# Fitting a minibinder to a DeoR family regulator

How can a small helical protein cover a surface that mixes oily side chains with charged ones? This site on a bacterial transcriptional regulator of the DeoR family presents aromatic rings and leucines alongside arginines and aspartates. A binder has to shield the former from water while leaving the latter solvated or paired.

Target sequence: MEARGGEDVGAAERRQQILELLCQRRKETVSNLAAELGVCERTIRRDIEMLTLQYPIETVCGRYGGGVKLADWYYQGRRRLTPRQTALLRRLAAGLQGEDLEDMNQILVQFAS

Starting binder, 84 residues: PSEDTRKFLEKFAKFLEKMLKKMEKGDFDEEKMIKEMSKFLRENTKNVNLSEEIEEIVNFLAYLAFDPKKAKTAIKIVKALINQ

Predicted complex (target, then binder):
Amino acid sequence: MEARGGEDVGAAERRQQILELLCQRRKETVSNLAAELGVCERTIRRDIEMLTLQYPIETVCGRYGGGVKLADWYYQGRRRLTPRQTALLRRLAAGLQGEDLEDMNQILVQFAS
Amino acid sequence: PSEDTRKFLEKFAKFLEKMLKKMEKGDFDEEKMIKEMSKFLRENTKNVNLSEEIEEIVNFLAYLAFDPKKAKTAIKIVKALINQ
């Protein structure tokens, strides 16, 4: 098997690993990604640039190598409302009637903390 | 809500309505819509000071809107925020 022929496969596999880590950890530094994946930080930054073309990745401001996360609205897995979000929806529910109230109550049953 | 917050929420509701229409027609490309949602949120929050409460619920409603069974409800909630 050709070692050179694996270069595109290796980079694609590494980018998938980065995406999976961000899904699991919510946030990670470029430095930690580089250390865990055995590449330099520049390689991780290039990978992040490529992933950002397809996924809503945000950078966290910082001079220490920076951090990256998936956007809060892009959540793979079960999501729950925070107590603050729950309180907001309950306030809105007080002004709702009929079908709108029923729809809101279903959201609260499913997602409220 | 503030005037700027109301204007943002109105744009957000329209964006979600277009997304729902694509879902209903079977013309929904999830990867493309993820890029469009990311672009919409970045471009329309640059110069708008949304409260933390509004930012948090907008993120939840954006998440909710990708679920075909809940997208219509997400839109209703945005409209309730506009009229609050």
């Amino acid at each position: 098997m050709e070692a050179r022929g694996g270069e595109d496969v290796g980079a694609a596999e590494r980018r998938q690993q980065i995406l999976e880590l961000l899904c699991q950890r919510r946030k990670e530094t470029v430095s930690n990604l580089a250390a865990e994946l055995g590449v330099c930080e520049r390689t991780i930054r290039r990978d992040i640039e490529m992933l950002t073309l397809q996924y809503p990745i945000e950078t966290v401001c910082g001079r220490y190598g920076g951090g990256v996360k998936l956007a809060d609205w892009y959540y793979q897995g079960r999501r729950r409302l925070t107590p603050r979000q729950t309180a907001l929806l309950r306030r809105l529910a007080a002004g709702l009637q009929g079908e709108d109230l029923e729809d809101m109550n279903q959201i609260l049953v499913q997602f409220a903390s | 809500p503030s005037e700027d917050t109301r204007k943002f929420l109105e744009k957000f509701a329209k964006f979600l309505e277009k997304m729902l229409k694509k879902m209903e027609k079977g013309d929904f490309d999830e990867e493309k819509m993820i890029k469009e949602m990311s672009k919409f949120l970045r471009e329309n929050t640059k110069n708008v000071n949304l409260s933390e409460e509004i930012e948090e619920i907008v993120n939840f409603l954006a998440y909710l809107a990708f679920d075909p069974k809940k997208a219509k409800t997400a839109i209703k909630i945005v409209k309730a925020l506009i009229n609050q």

The binder's helix 2 lies against a target loop containing Trp73, helix 3 reaches target Arg84, Ile107 and Phe111, and helix 4 meets target Leu92 and Asp100. All structures and binding outcomes here are computed by a model, not measured. Each variant is compared with its parent, the best design up to that point.

## A62Y

What happens when binder Ala62, in helix 3, becomes tyrosine?

Result: Predicted binding is weaker, and the parent stays. Ala62 rests its methyl group against target Trp73. A phenol ring may not fit there, but the variant cannot be placed reliably, so crowding is only an inference.

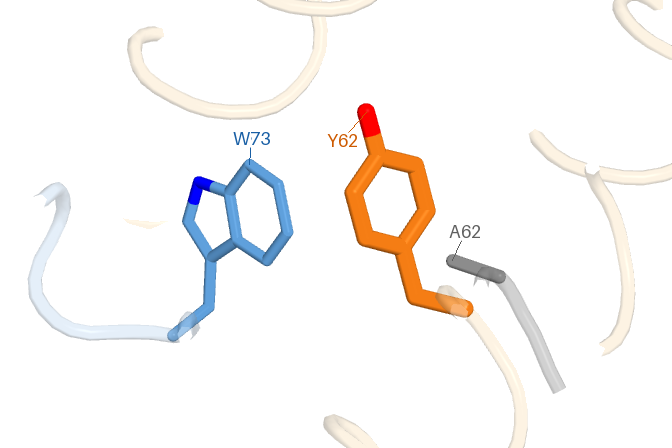
A62Y beside target Trp73, with the old side chain in gray, the new one in orange and the target in blue. The close-ups each come from a single predicted structure, whose polar contacts are dashed; the discussion ignores those that don't recur across predictions.

## S38W

How does tryptophan fare in place of binder Ser38, in helix 2?

Result: The substitution is predicted to be damaging and is dropped. Ser38 only grazes target Pro56 and Trp73. The variant's position on the target is uncertain, but light contact need not mean there is room for an indole.

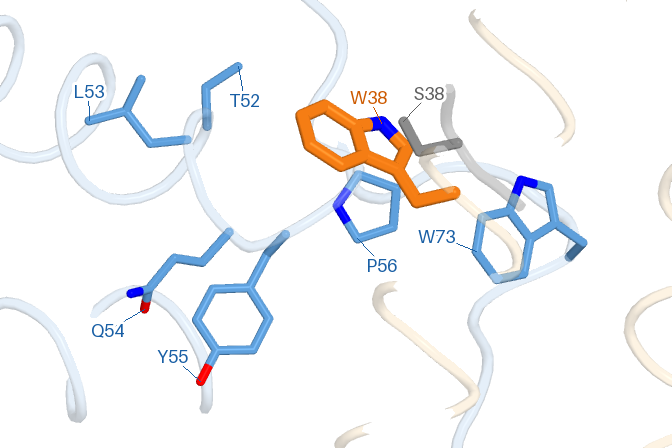
S38W with target residues including Leu53, Pro56 and Trp73.

## L64Y

What does tyrosine do at binder Leu64, in helix 3?

Result: This variant is inferior by the score, so leucine remains. Leu64 sits against target Ile107 and Phe111, a nonpolar patch that may poorly accommodate a rigid ring tipped with a hydroxyl. No dependable arrangement of the complex emerges to check this.

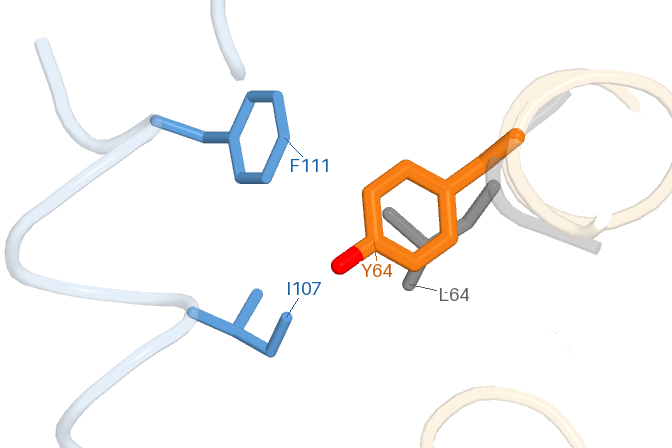
L64Y laid onto the parent's pose, beside target Ile107 and Phe111.

## I34T and A80L

What if binder Ile34 in helix 2 becomes threonine while Ala80 in helix 4 becomes leucine?

Result: Predicted affinity is much higher, and both substitutions enter the parent. Thr34 keeps isoleucine's contacts with target Pro56, Trp73 and Tyr74. Where Ala80 hardly reaches target Leu92, Leu80 lies against both Leu92 and Leu96. Elsewhere, binder Glu56 gains a hydrogen bond to target Thr82, and binder Glu31 and Glu53 meet target Gln54 and Arg84, respectively. Added hydrophobic burial is a plausible cause, though this variant cannot separate the two substitutions.

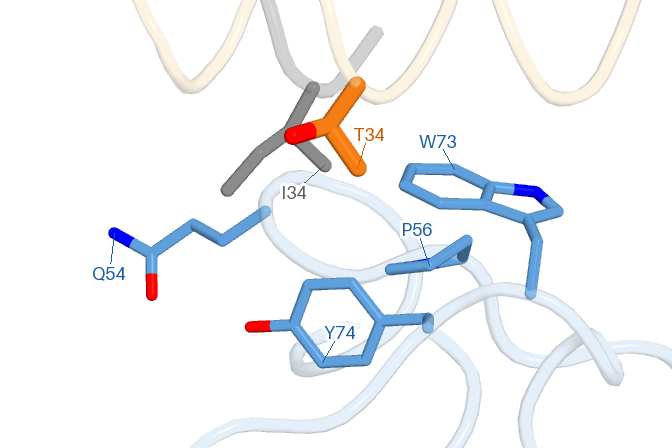
I34T among target Gln54, Pro56, Trp73 and Tyr74.

## F60V

What follows when valine replaces binder Phe60, in helix 3?

Result: Predicted binding is far weaker, and Phe60 is retained. Its ring touches target Arg79, Leu81, Ile107 and Phe111, whereas valine reaches only Phe111. Binder Glu52 also loses its salt bridge to target Arg84. New polar contacts, including a salt bridge from binder Glu56 to target Arg79, apparently cannot make up for the missing ring.

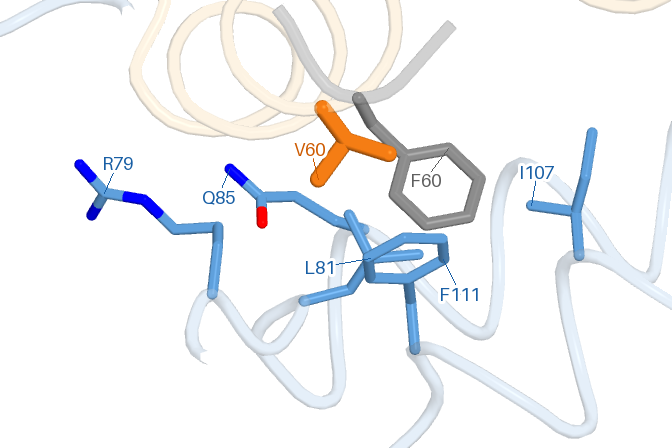
F60V with target Arg79, Leu81, Gln85, Ile107 and Phe111.

## L80Y

How does tyrosine compare with leucine at binder position 80?

Result: It is predicted to be severely damaging, so Leu80 stays. Tyr80 still touches target Leu96 and adds a hydrogen bond to target Asp100, but it leaves target Leu92, which binder Gln84 now meets. The bond from binder Glu56 to target Thr82 also disappears. The target's pair of leucines seems better served by an aliphatic side chain that covers both.

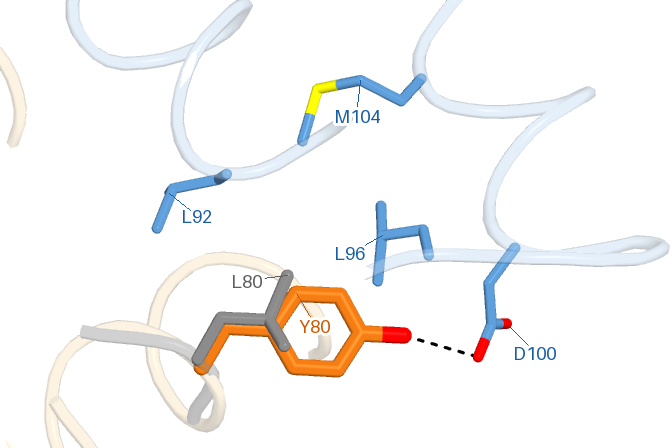
L80Y near target Leu92, Leu96, Asp100 and Met104.

## N59M

What comes of exchanging binder Asn59, in helix 3, for methionine?

Result: The variant is far inferior by the score and is set aside. Both side chains lie against target Asp72 and Trp73, so the local contacts do not explain the drop. Farther away, binder Glu56 loses its hydrogen bond to target Thr82 while binder Lys70 gains one to target Gln110. A short polar amide may be the better neighbour for an aspartate.

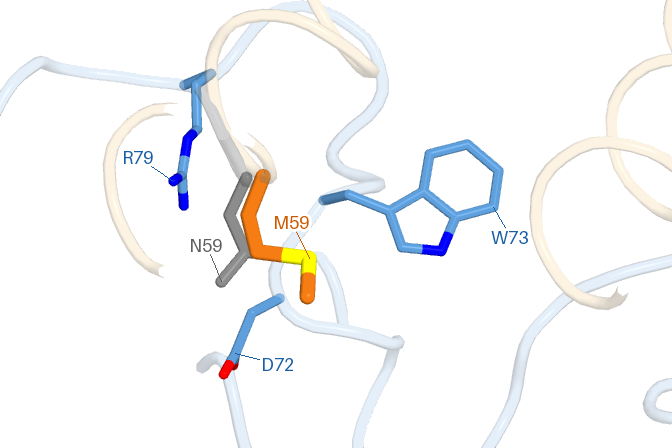
N59M alongside target Asp72, Trp73 and Arg79.

## K70N

What is the effect of asparagine at Lys70, in the binder loop before helix 4?

Result: The substitution is predicted to be advantageous and is carried forward. Both residues touch target Ile107, but lysine hydrogen bonds to target Gln106 and asparagine to target Gln110. The shorter side chain may give up less freedom in making its bond. A contact between binder Glu31 and target Gln54 is lost along the way.

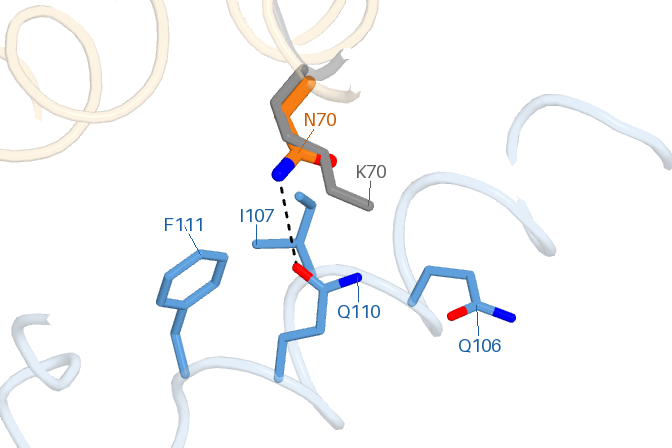
K70N with target Gln106, Ile107, Gln110 and Phe111.

## E52I

What happens if binder Glu52, in helix 3, becomes isoleucine?

Result: The change is predicted to be tolerated, with no clear gain, so the parent keeps Glu52. A salt bridge to target Arg84 gives way to nonpolar contact with the same residue. Arginine offers both a charge and a hydrocarbon stem, and either interaction seems to serve here.

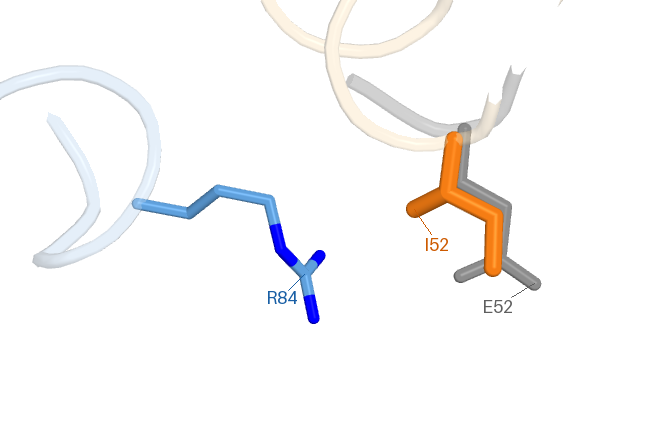
E52I next to target Arg84.

## N59Y

How does the binder respond to tyrosine in place of its Asn59?

Result: Predicted affinity is much lower, and asparagine stays. Tyr59 keeps contact with target Asp72 but loses Trp73. Binder Thr34 also parts from target Tyr74, and binder Tyr63 loses a hydrogen bond to the backbone of target Gly77. The bulky ring may unsettle the fit along this whole loop.

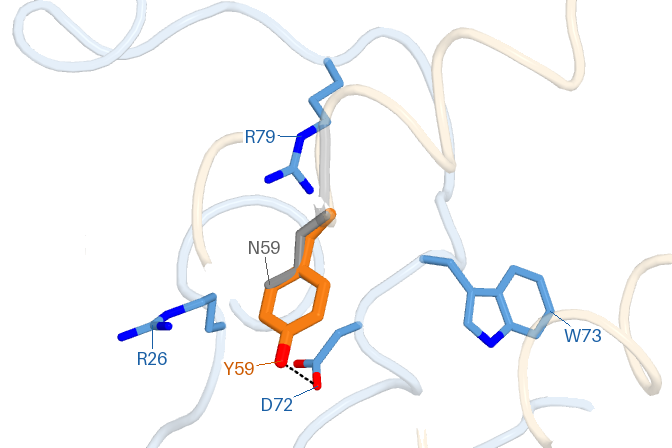
N59Y with target Arg26, Asp72, Trp73 and Arg79.

## T34A

What does alanine do in place of binder Thr34?

Result: Predicted binding is weaker, leaving the parent unchanged. Alanine still touches target Pro56 and Trp73 but falls short of Tyr74, and binder Phe60 loses contact with target Ile107. Although binder Ser38 gains a hydrogen bond to target Trp73, position 34 appears to need more than a methyl group.

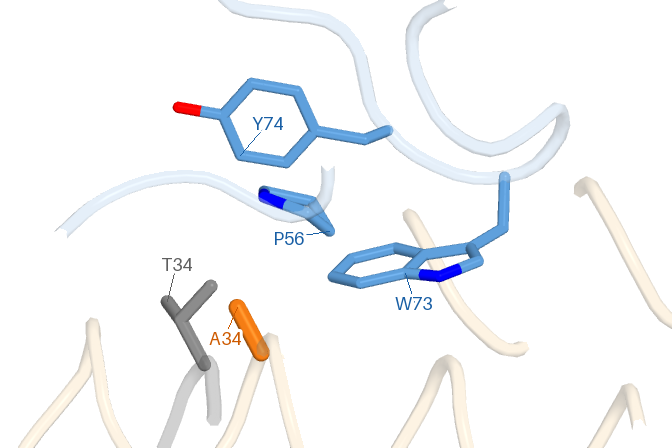
T34A beside target Pro56, Trp73 and Tyr74.

## T34I

What if binder Thr34 returns to isoleucine?

Result: The two designs are about level by the score, and Thr34 is kept. Both beta-branched residues touch target Pro56, Trp73 and Tyr74, so shape seems to matter more than the hydroxyl. This reversal also suggests that A80L supplies most of the gain in the earlier double substitution.

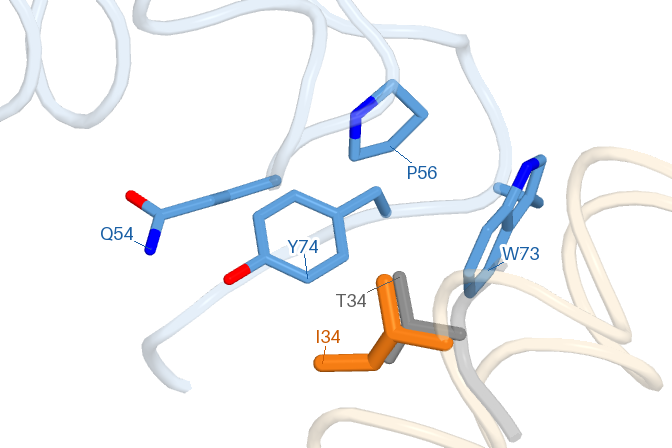
T34I among target Gln54, Pro56, Trp73 and Tyr74.

## N59P

How does proline fare at binder position 59?

Result: It is predicted to be damaging and is not adopted. Pro59 preserves the contacts with target Asp72 and Trp73 and adds a backbone hydrogen bond to target Arg79, while binder Glu53 loses touch with target Arg84. Proline may strain helix 3, and like methionine and tyrosine it lacks the side-chain amide that this position seems to prefer.

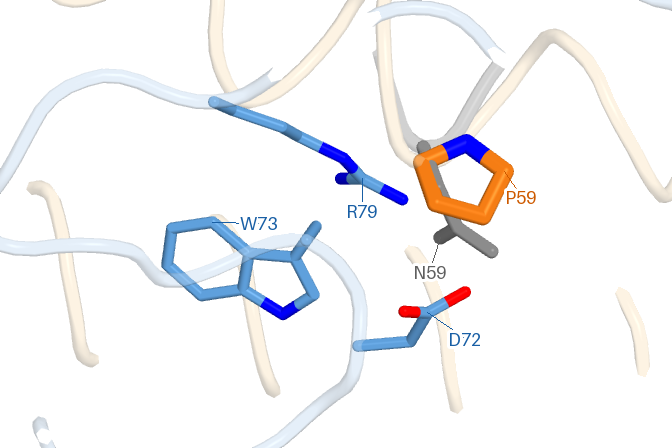
N59P near target Asp72, Trp73 and Arg79.

## N70D

What follows when binder Asn70 becomes aspartate?

Result: Predicted affinity is lower, so Asn70 remains. Aspartate still meets target Ile107 but loses the hydrogen bond to target Gln110, and binder Glu56 loses its bond to target Thr82. Since the two side chains have nearly the same shape, the missing donor or the added negative charge is the likely cause.

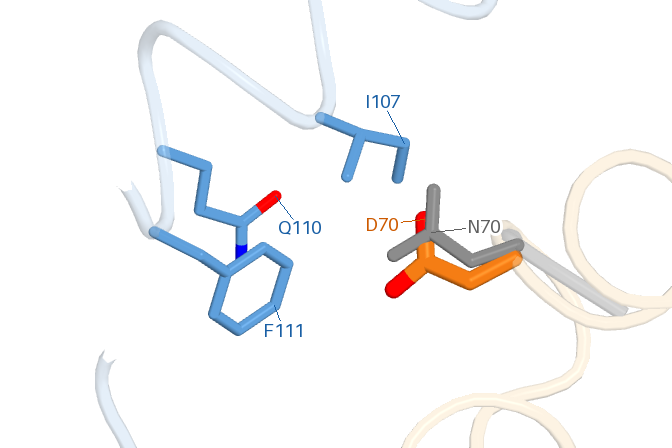
N70D with target Ile107, Gln110 and Phe111.

## I57M

What comes of replacing binder Ile57, in helix 3, with methionine?

Result: The variant is superior by the score and becomes the parent. Met57 touches the same target residues, Gln85, Leu88 and Leu89, while binder Glu56 no longer rests against target Gln85. These contacts do not explain the gain, though a flexible, unbranched chain may settle more comfortably into the same space.

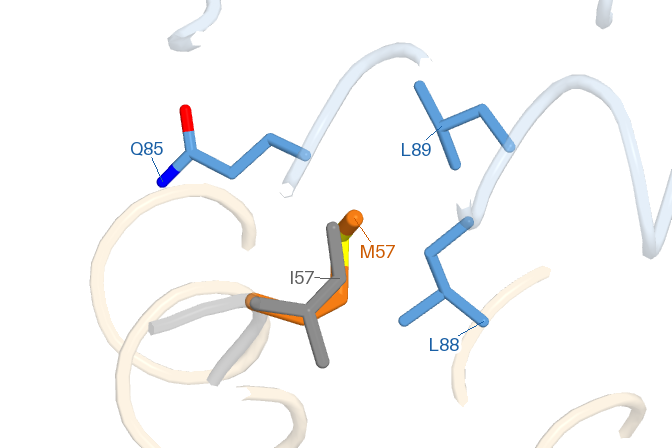
I57M against target Gln85, Leu88 and Leu89.

## K35W and D67S

What happens when binder Lys35 in helix 2 becomes tryptophan and binder Asp67, in a loop, becomes serine?

Result: Predicted binding is weaker, and neither substitution is kept. Lys35 only brushes target Leu53 and Gln54, whereas Trp35 lies against Leu53 and hydrogen bonds to its backbone. Ser67 lacks even aspartate's faint contact with target Gln110, and binder Asn70 loses its bond to that residue. This loss may outweigh the new contacts, but neither substitution can be blamed alone.

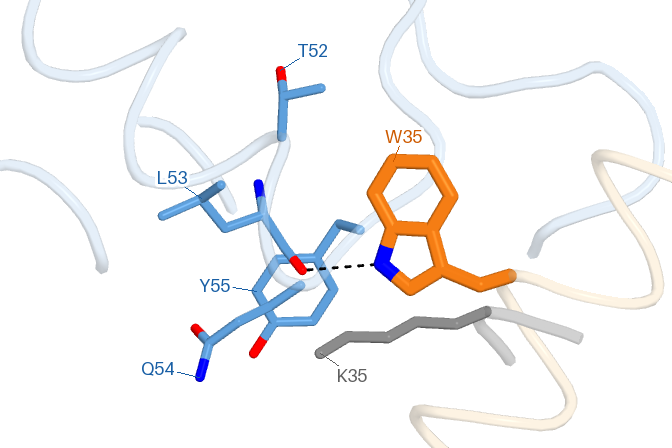
K35W beside target Thr52, Leu53, Gln54 and Tyr55.

## E56L

How does leucine compare with binder Glu56, in helix 3?

Result: Predicted affinity is lower, and glutamate stays. Glu56 lies along target Arg84, forms a salt bridge with it and hydrogen bonds to target Thr82. Leucine gives up these interactions, keeping the backbone hydrogen bond to target Gln85 and leaning against that residue. This polar spot appears to suit a carboxylate.

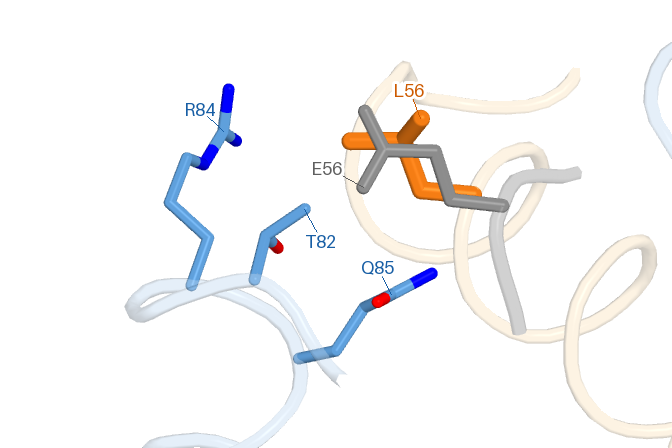
E56L with target Thr82, Arg84 and Gln85.

## What does this target want from a binder?

The best design carries I34T, I57M, K70N and A80L. Its predicted binding is far stronger than that of the starting design, and its interface is modelled with confidence.

Final sequence: PSEDTRKFLEKFAKFLEKMLKKMEKGDFDEEKMTKEMSKFLRENTKNVNLSEEIEEMVNFLAYLAFDPKNAKTAIKIVKLLINQ

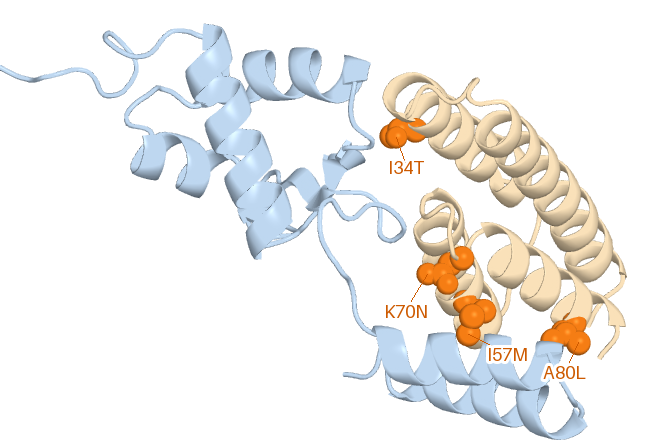
The final complex, with the target in pale blue, the binder in pale orange and the side chains that differ from the start as orange spheres.

The predictions favor a well-filled hydrophobic centre: binder Phe60 and Leu64 against target Ile107 and Phe111, binder Met57 against target Leu88 and Leu89, and binder Leu80 across target Leu92 and Leu96. Around the target's Trp73 loop they favor compact binder residues, with asparagine at 59, alanine at 62, serine at 38, and either threonine or isoleucine at 34.

Among polar contacts, they favor a carboxylate at binder position 56 for target Thr82 and Arg84, and a neutral amide at binder position 70 for target Gln110. The charge on binder Glu52 appears dispensable.

In the binder, the predictions argue against shrinking Phe60 to valine or Thr34 to alanine, placing methionine or proline at 59, and introducing large aromatic rings at 38, 59, 62, 64 or 80. A new hydrogen bond is no guarantee of stronger predicted binding, especially when existing hydrophobic contact is lost with it.